# Designing a minibinder against a glyoxalase-like protein

The target, a glyoxalase-like domain-containing protein from Actinomycetes: MIINLSSVVIDAAEPEPEGAFWHRLLGGSITRTPSHHFVQAPGLPVLVIQSAPGQIAPNWPDGTSQQMHLDFTVDDLAAADRTALEAGATRLRPTDDVHPEEDGSRIYASPAGHPFCLRSA

The starting binder, 70 residues long: GFNIEIDLNYSPKFIAENPEEAEESLFKLFKEVVRTLKEEGLEKYIKELEKKYKEAFEELYRIYEEERKQ

Here is the predicted structure of the unmutated complex.
Amino acid sequence: MIINLSSVVIDAAEPEPEGAFWHRLLGGSITRTPSHHFVQAPGLPVLVIQSAPGQIAPNWPDGTSQQMHLDFTVDDLAAADRTALEAGATRLRPTDDVHPEEDGSRIYASPAGHPFCLRSA
Amino acid sequence: GFNIEIDLNYSPKFIAENPEEAEESLFKLFKEVVRTLKEEGLEKYIKELEKKYKEAFEELYRIYEEERKQ
């Protein structure tokens, strides 16, 4: 038996801001339909941003629990932090600028409020 | 109506150095969209999707050829 990860589905009240964010952050291609925005970056499963008008941003880490989050390894944390912010992310923890010798993990929210991490390799 | 839009954000150097991977990524995306349209009962839009993806593949190949000339 073989199991493959084809896609990760992300709920968003408004698919366009969320899909555009992941497309700007990860690159690759986006296909937009009225109810779904599909992002495919090389080496990753398809991210499927699904229209969910009732979606409410989790208040994580300092409130409501998240259900899941994506965790990305990056080769340059300072550059990735800058790219994430320019793409539309919000820093959650820590909120200060990346230090030159920083080796670790940082937590962000996507435009729909989904937490995700960037970590140094 | 039902609108389908495709945008590419590959760097030209990535495409020039990894044309098969770029093509496979775009095809993987196409397959996932087809699957979703079928699940949603929207099979009648698959021909329009194919047309849009043909244009997207042509754009990918155009970028590859242009970067290769440099």
């Amino acid at each position: 038996m073989i199991i493959n990860l084809s896609s990760v589905v992300i709920d968003a009240a408004e698919p366009e801001p969320e899909g555009a964010f992941w497309h700007r952050l990860l690159g690759g291609s986006i296909t937009r339909t009225p109810s779904h925005h599909f992002v495919q970056a090389p080496g990753l499963p398809v991210l499927v941003i699904q229209s969910a008008p009732g979606q409410i941003a989790p208040n994580w880490p300092d409130g409501t629990s998240q259900q899941m989050h994506l965790d990305f390894t990056v080769d340059d944390l300072a550059a990735a932090d800058r790219t994430a912010l320019e793409a539309g992310a919000t820093r959650l923890r820590p909120t200060d600028d990346v230090h030159p010798e920083e080796d670790g993990s940082r937590i962000y929210a996507s435009p729909a409020g989904h937490p995700f991490c960037l970590r140094s390799a | 109506g039902f609108n389908i839009e495709i945008d590419l954000n590959y760097s030209p150097k990535f495409i020039a150095e990894n044309p098969e991977e770029a093509e496979e990524s775009l095809f993987k995306l196409f397959k996932e969209v087809v699957r979703t349209l079928k699940e949603e009962g929207l099979e009648k839009y698959i021909k329009e999707l194919e047309k849009k993806y043909k244009e997207a593949f042509e754009e990918l190949y155009r970028i590859y050829e242009e970067e290769r000339k440099q």

The site centers on the target strand from S29 to T33 and its neighbor carrying H36, F38 and Q40, with helix residue H23 and loop residue P42 nearby. The binder pairs a short strand with the first of these and lays its second helix across the sheet.

Every structure and outcome here is a model's prediction, untested in the laboratory. Each variant mutates the best binder so far, called the incumbent, and is compared with it.

## The paired strand and the helix across the sheet

Problem: Binder loop residue N3 only brushes target R32, T33 and P34, while F14 in the binder's first helix rests on target P42. What do N3P and F14Y do?

Solution: The pair is predicted to be harmless but no improvement, so the incumbent stays. Proline packs against target P34, while tyrosine only grazes target P42 and some other packing disappears. Gains and losses may cancel.

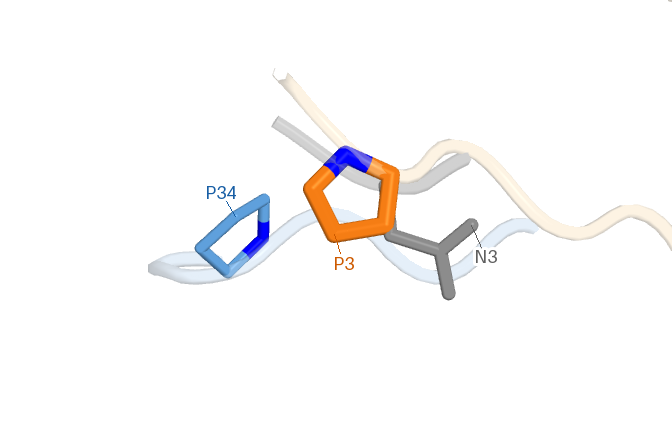
N3P beside target P34, with the old side chain gray, the new one orange and the target blue. Dashes in these pictures mark polar contacts in a single prediction; the text counts only contacts that most of the models share.

Problem: In the binder's second helix, E21 touches target P42, and E32 hydrogen-bonds to target S7 while lying against F38 and V46. How do E21H and E32A fare?

Solution: The variant scores below the incumbent and has no reliable placement on the target. Alanine is probably too short to replace glutamate's contacts, though the histidine may contribute.

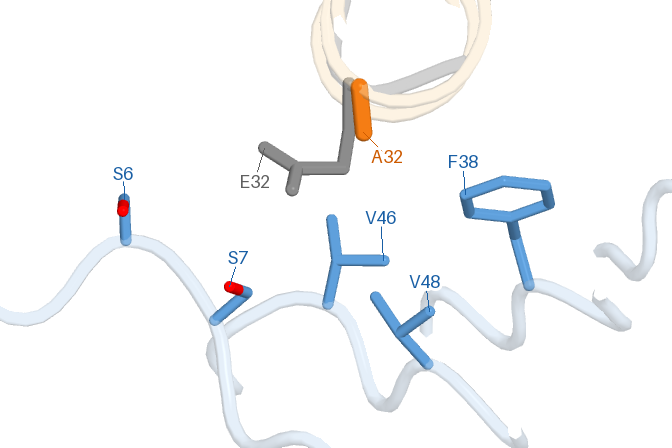
E32A with target S7, F38 and V46.

Problem: Binder strand residue D7 touches target H23 and pairs its backbone with target I30. Binder helix residue V33 sits on target T31 and F38. What follows from D7Y and V33K?

Solution: The predicted effect is negative, and the binding geometry is uncertain. One plausible cause is the cost of putting a charge where valine meets an aromatic ring.

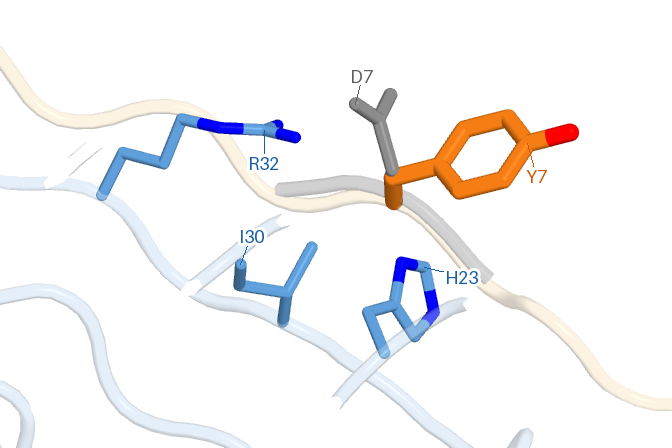
D7Y, laid onto the incumbent's pose, with target H23, I30 and R32.

Problem: D7E lengthens that same strand residue beside target H23, and L42E changes a third-helix position with no lasting target contact. What happens?

Solution: The pair is computed to be favorable and becomes the incumbent. Binder E7 keeps aspartate's contacts and adds a salt bridge to target R32. The extra methylene likely brings the charges within reach, although L42E may also matter.

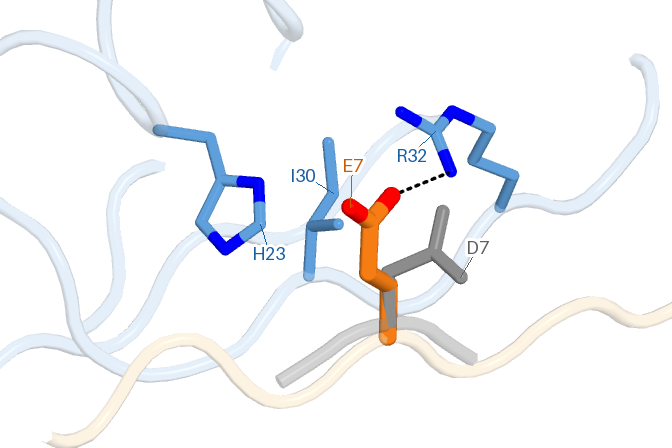
D7E with target H23, I30 and R32.

Problem: Binder E21 still meets target P42, and binder E32 spans target S7, F38 and V46. What about E21W with E32S?

Solution: These mutations are predicted to diminish binding. Tryptophan keeps the proline contact, but serine retains only target V46. It can form hydrogen bonds, yet apparently cannot reach target S7.

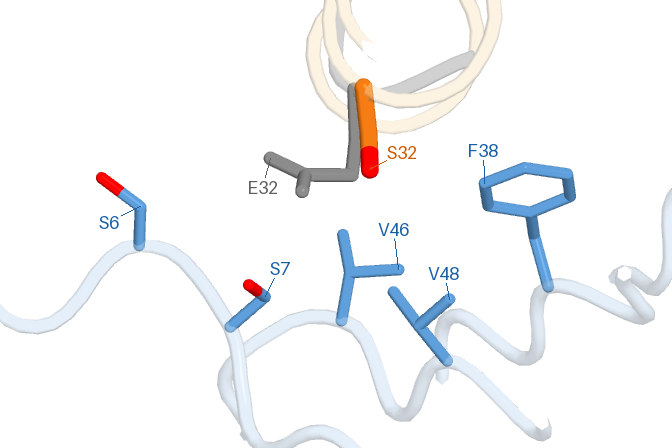
E32S with target S7, F38 and V46.

Problem: I6 on the binder's strand packs against target T31, which L49 in the binder's third helix only skims. How do I6N and L49A compare with the incumbent?

Solution: They score far below it, with no dependable pose. Removing two sizable hydrophobic side chains may loosen the binder's own fold as well as its contact with the threonine.

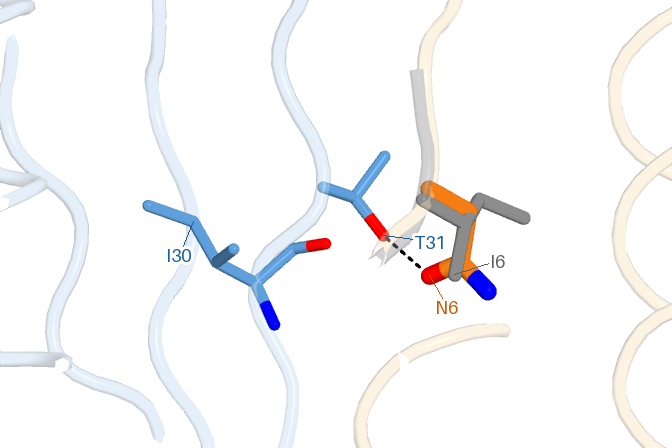
I6N with target I30 and T31.

Problem: Binder loop residue I4 grazes target T31 and R32, while binder helix residue T36 lies on target H36 and F38. What is the effect of I4D and T36M?

Solution: It is computed to be unfavorable, and the complex cannot be placed confidently. Lost hydrophobicity at position 4 or crowding at 36 could be responsible.

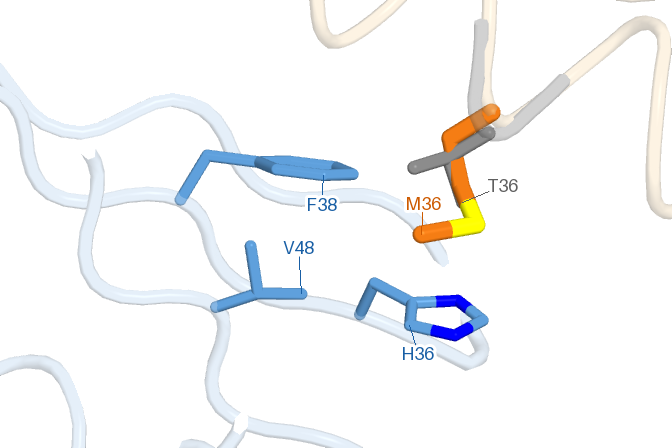
T36M with target H36, F38 and V48.

Problem: Binder loop residue F2 covers target T33 and P34, and binder E7 forms the salt bridge to target R32. Where do F2L and E7M lead?

Solution: The predicted effect is negative. Leucine keeps only target P34, and methionine preserves the backbone pairing and target H23 contact but loses the salt bridge. This fits a useful role for glutamate, without isolating it.

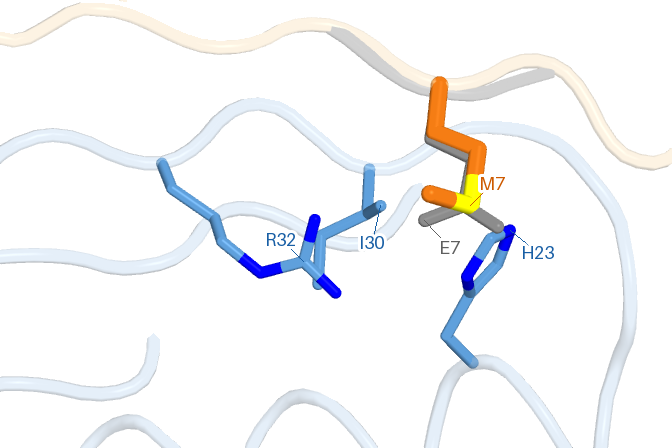
E7M with target H23, I30 and R32.

Problem: Binder I4 lightly touches target T31 and R32, and E40, late in the binder's second helix, leans on target H36. What do I4R and E40F bring?

Solution: They are predicted to be very harmful, leaving no trustworthy pose. Arginine near target R32 might be repelled, but there are no contacts to confirm this.

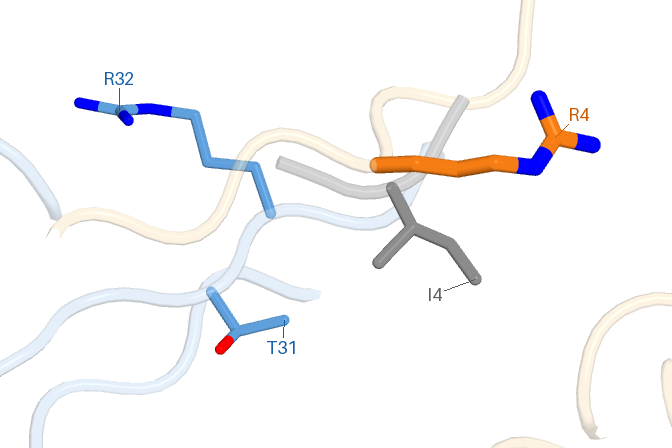
I4R with target T31 and R32.

## The middle of the sheet and its flanks

Problem: L29 in the binder's second helix packs against target S29, F38, Q40 and V46. Binder F2 touches target T33 and P34. How do F2Y and L29N fare?

Solution: The variant scores far above the incumbent and replaces it. Binder N29 hydrogen-bonds to the backbones of target S29 and F38 and to the S29 side chain, while still packing against F38 and Q40. Binder S25 gains a hydrogen bond to target Q40, and the tyrosine keeps only target P34. Asparagine's amide, both donor and acceptor, probably satisfies polar groups that leucine merely covers, though the two mutations are not tested separately.

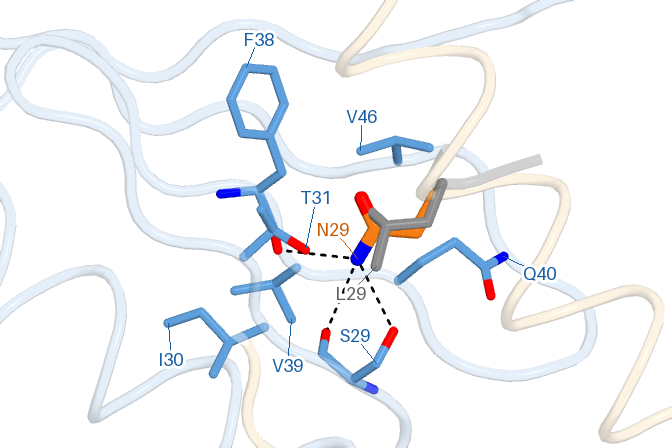
L29N with target S29, F38, Q40 and V46.

Problem: Binder strand residue L8 just brushes target H23, G28 and S29. One helical turn before N29, binder S25 hydrogen-bonds to target Q40 and touches P42. What comes of L8S and S25Y?

Solution: The predicted effect is strongly negative, and the binder finds no convincing position. Tyrosine may be too bulky for the space serine occupies, and losing leucine could weaken the binder's core.

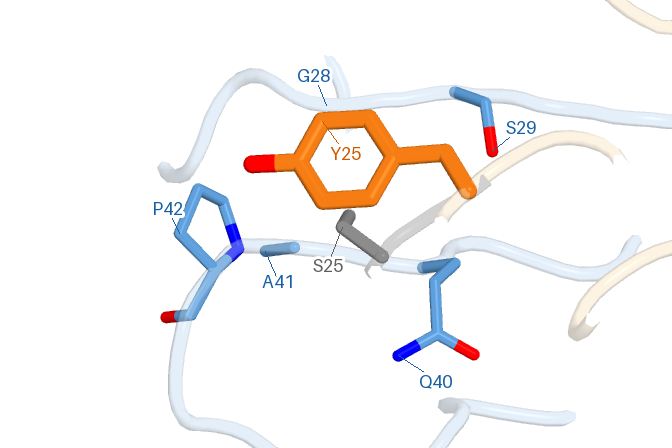
S25Y with target G28, Q40 and P42.

Problem: Binder E32 reaches target S7, F38, V46 and V48. Y53 in the binder's third helix packs against target T31 and hydrogen-bonds to it. What results from E32D and Y53E?

Solution: The pair is computed to be unfavorable. Neither new residue holds a steady target contact. Aspartate retains glutamate's charge, suggesting that charge alone is insufficient at position 32.

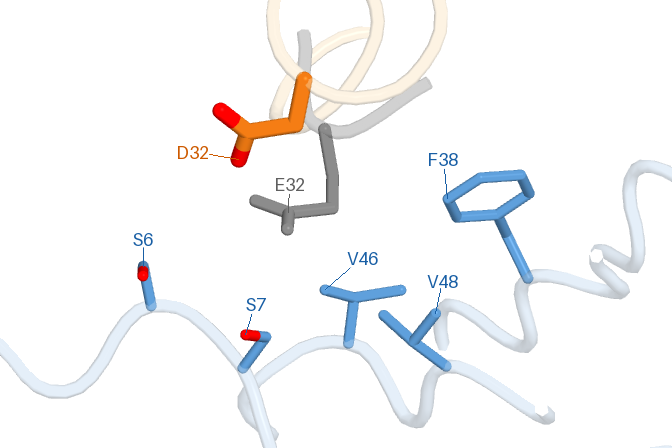
E32D with target S7, F38, V46 and V48.

Problem: Binder N29 links target S29 and F38 through hydrogen bonds, and binder T36 rests on target H36 and F38. How does a variant with N29T and T36W do?

Solution: It scores below the incumbent. Threonine keeps the bond to the target S29 side chain but loses both backbone bonds. Tryptophan extends to target V9 and V48, while binder E32 and E40 lose contact with target V48 and H36, respectively. The large ring may displace its neighbors, and its added packing seems not to repay the losses.

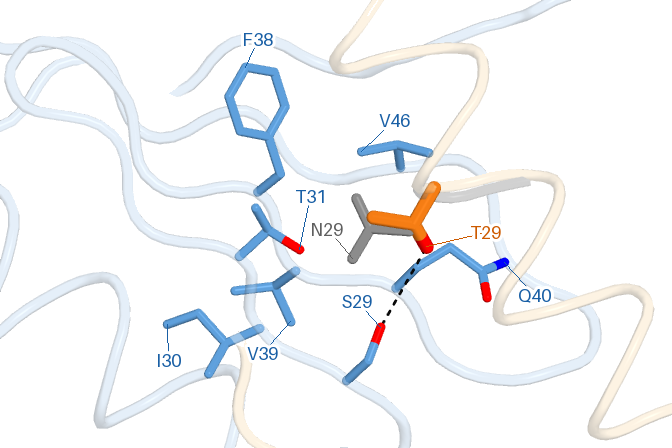
N29T with target S29, F38 and Q40.

Problem: Binder loop residue Y10 lies over target G28, S29 and P42. At the other end of the site, binder E40 meets target H36. What do Y10S and E40N change?

Solution: They are predicted to diminish binding sharply. Binder S10 makes a backbone hydrogen bond with target G28 but lacks the ring's packing, and binder N40 only skims target S35 and H36. Hydrogen bonds from binder S25 to target Q40 and from binder N29 to the target S29 backbone also vanish, suggesting that these outer residues help position the center.

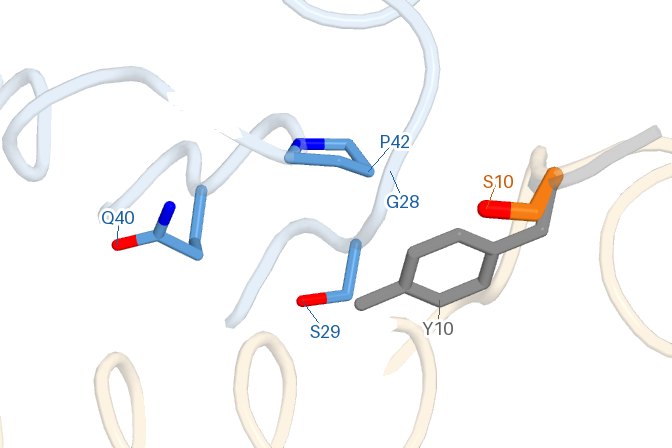
Y10S with target G28, S29 and P42.

Problem: Binder I6 sits against target T31, while binder E32 hydrogen-bonds to target S7 and runs along F38, V46 and V48. What happens with I6V and the charge reversal E32K?

Solution: The variant scores about level with the incumbent, which is kept. Valine still touches target T31, and lysine preserves the bond to target S7 and the packing against F38, V46 and V48. Alongside the alanine, serine and aspartate variants, this suggests that position 32 depends more on length and a polar tip than on the sign of its charge.

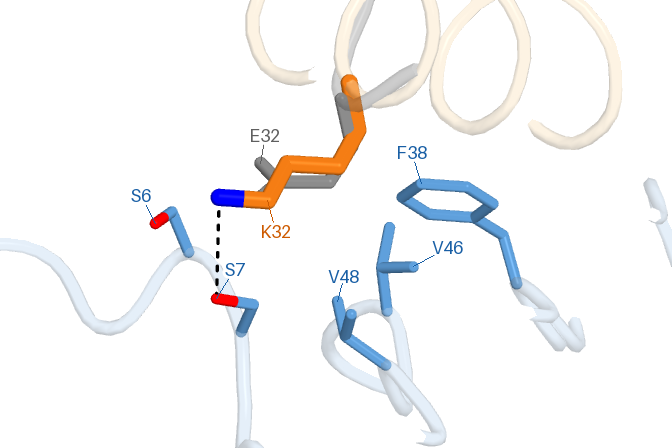
E32K with target S7, F38, V46 and V48.

Problem: Binder V33 contacts target T31 and F38, and binder Y53 hydrogen-bonds to the same threonine. Where do V33R and Y53I lead?

Solution: Together they are computed to be highly unfavorable. Arginine retains valine's partners, but isoleucine has no lasting target contact, and binder S25 and N29 each lose a hydrogen bond. As with lysine earlier, a long charged side chain may fit poorly at position 33, though losing tyrosine could matter just as much.

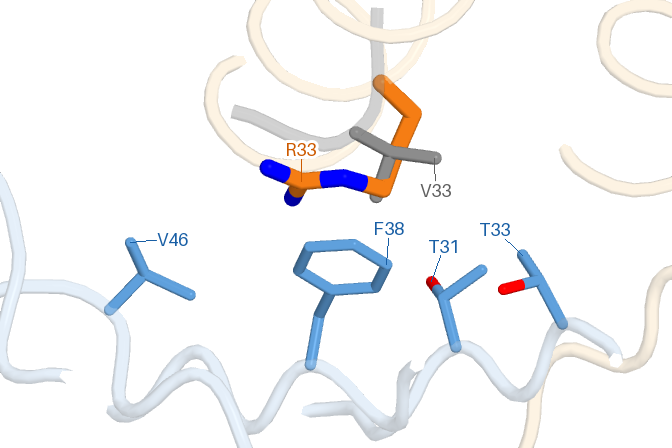
V33R with target T31 and F38.

Problem: Binder I4 grazes target T31 and R32, and L26 in the binder's second helix has only slight contact with target S29. What is the effect of I4V and L26E?

Solution: The pair is predicted to be very harmful. Valine packs against target T33, and glutamate hydrogen-bonds to both the backbone and side chain of target S29, while binder Y2, Y10 and E21 lose some packing. These contacts do not readily explain so large a drop. Burying a charge in place of leucine may cost more than the new bonds return.

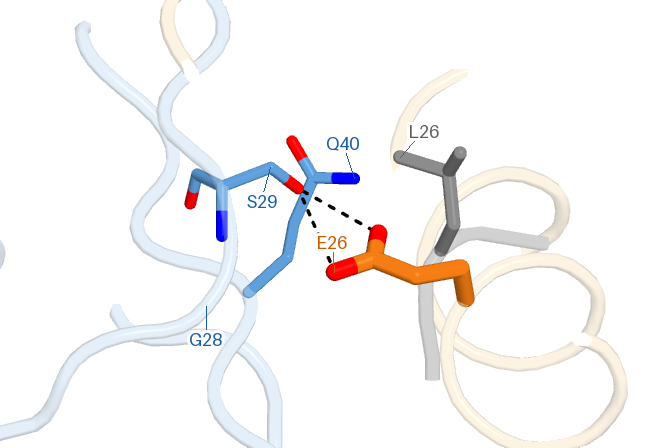
L26E with target G28, S29 and Q40.

Problem: Binder L8 skims target H23, G28 and S29, while binder S25 bonds to target Q40 and rests against P42. How do L8F and S25V fare?

Solution: They score far below the incumbent. Phenylalanine meets target S29, and valine fits against target G28, Q40 and P42 but cannot form serine's hydrogen bond. Binder Y10 and F14 both lose contact with target P42. As in the S25Y variant, added bulk may disturb this corner, though phenylalanine could share the blame.

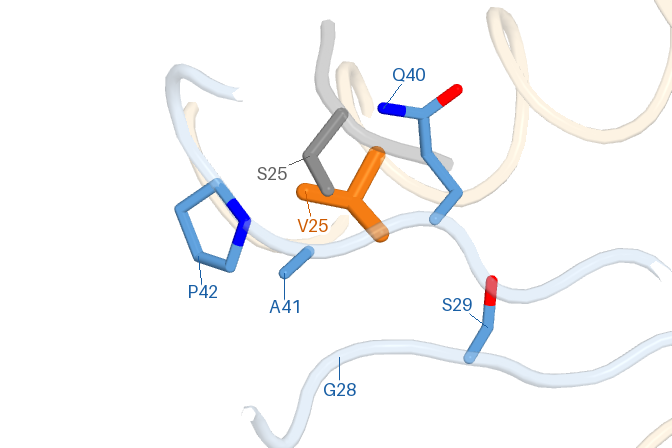
S25V with target G28, Q40 and P42.

## The whole interface

The best design carries D7E and L42E together with F2Y and L29N, scores far above the starting binder, and has a confidently predicted interface.

Its sequence: GYNIEIELNYSPKFIAENPEEAEESLFKNFKEVVRTLKEEGEEKYIKELEKKYKEAFEELYRIYEEERKQ

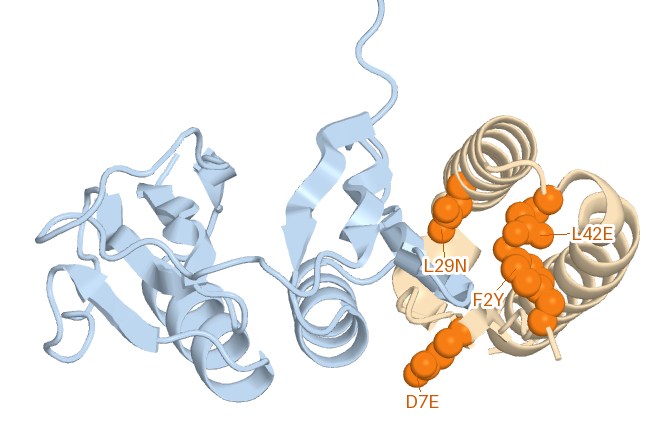
The final complex, with the target pale blue, the binder pale orange and the side chains changed by F2Y, D7E, L29N and L42E as orange spheres.

Because the mutations come in pairs, preferences at single positions remain inferences. The predictions favor a binder whose backbone pairs with target G28, I30 and R32, with a branched hydrophobic residue at binder position 6 against target T31 and a glutamate at 7 reaching target R32. On the binder's second helix, they favor asparagine at 29 to bridge the backbones of target S29 and F38, a small serine at 25 for target Q40, and a long side chain with a polar tip at 32 for target S7. Compact residues at binder positions 33 and 36 suit target F38. Around this center, aromatic rings at binder positions 2, 10 and 53 cover target P34, P42 and T31, respectively.

The predictions disfavor shortening binder position 32, enlarging 25 or 36, placing a charge at 4, 26 or 33, and making 6 or 8 polar. Hydrophobic residues with little target contact deserve caution too, since they may hold together the fold that presents the interface.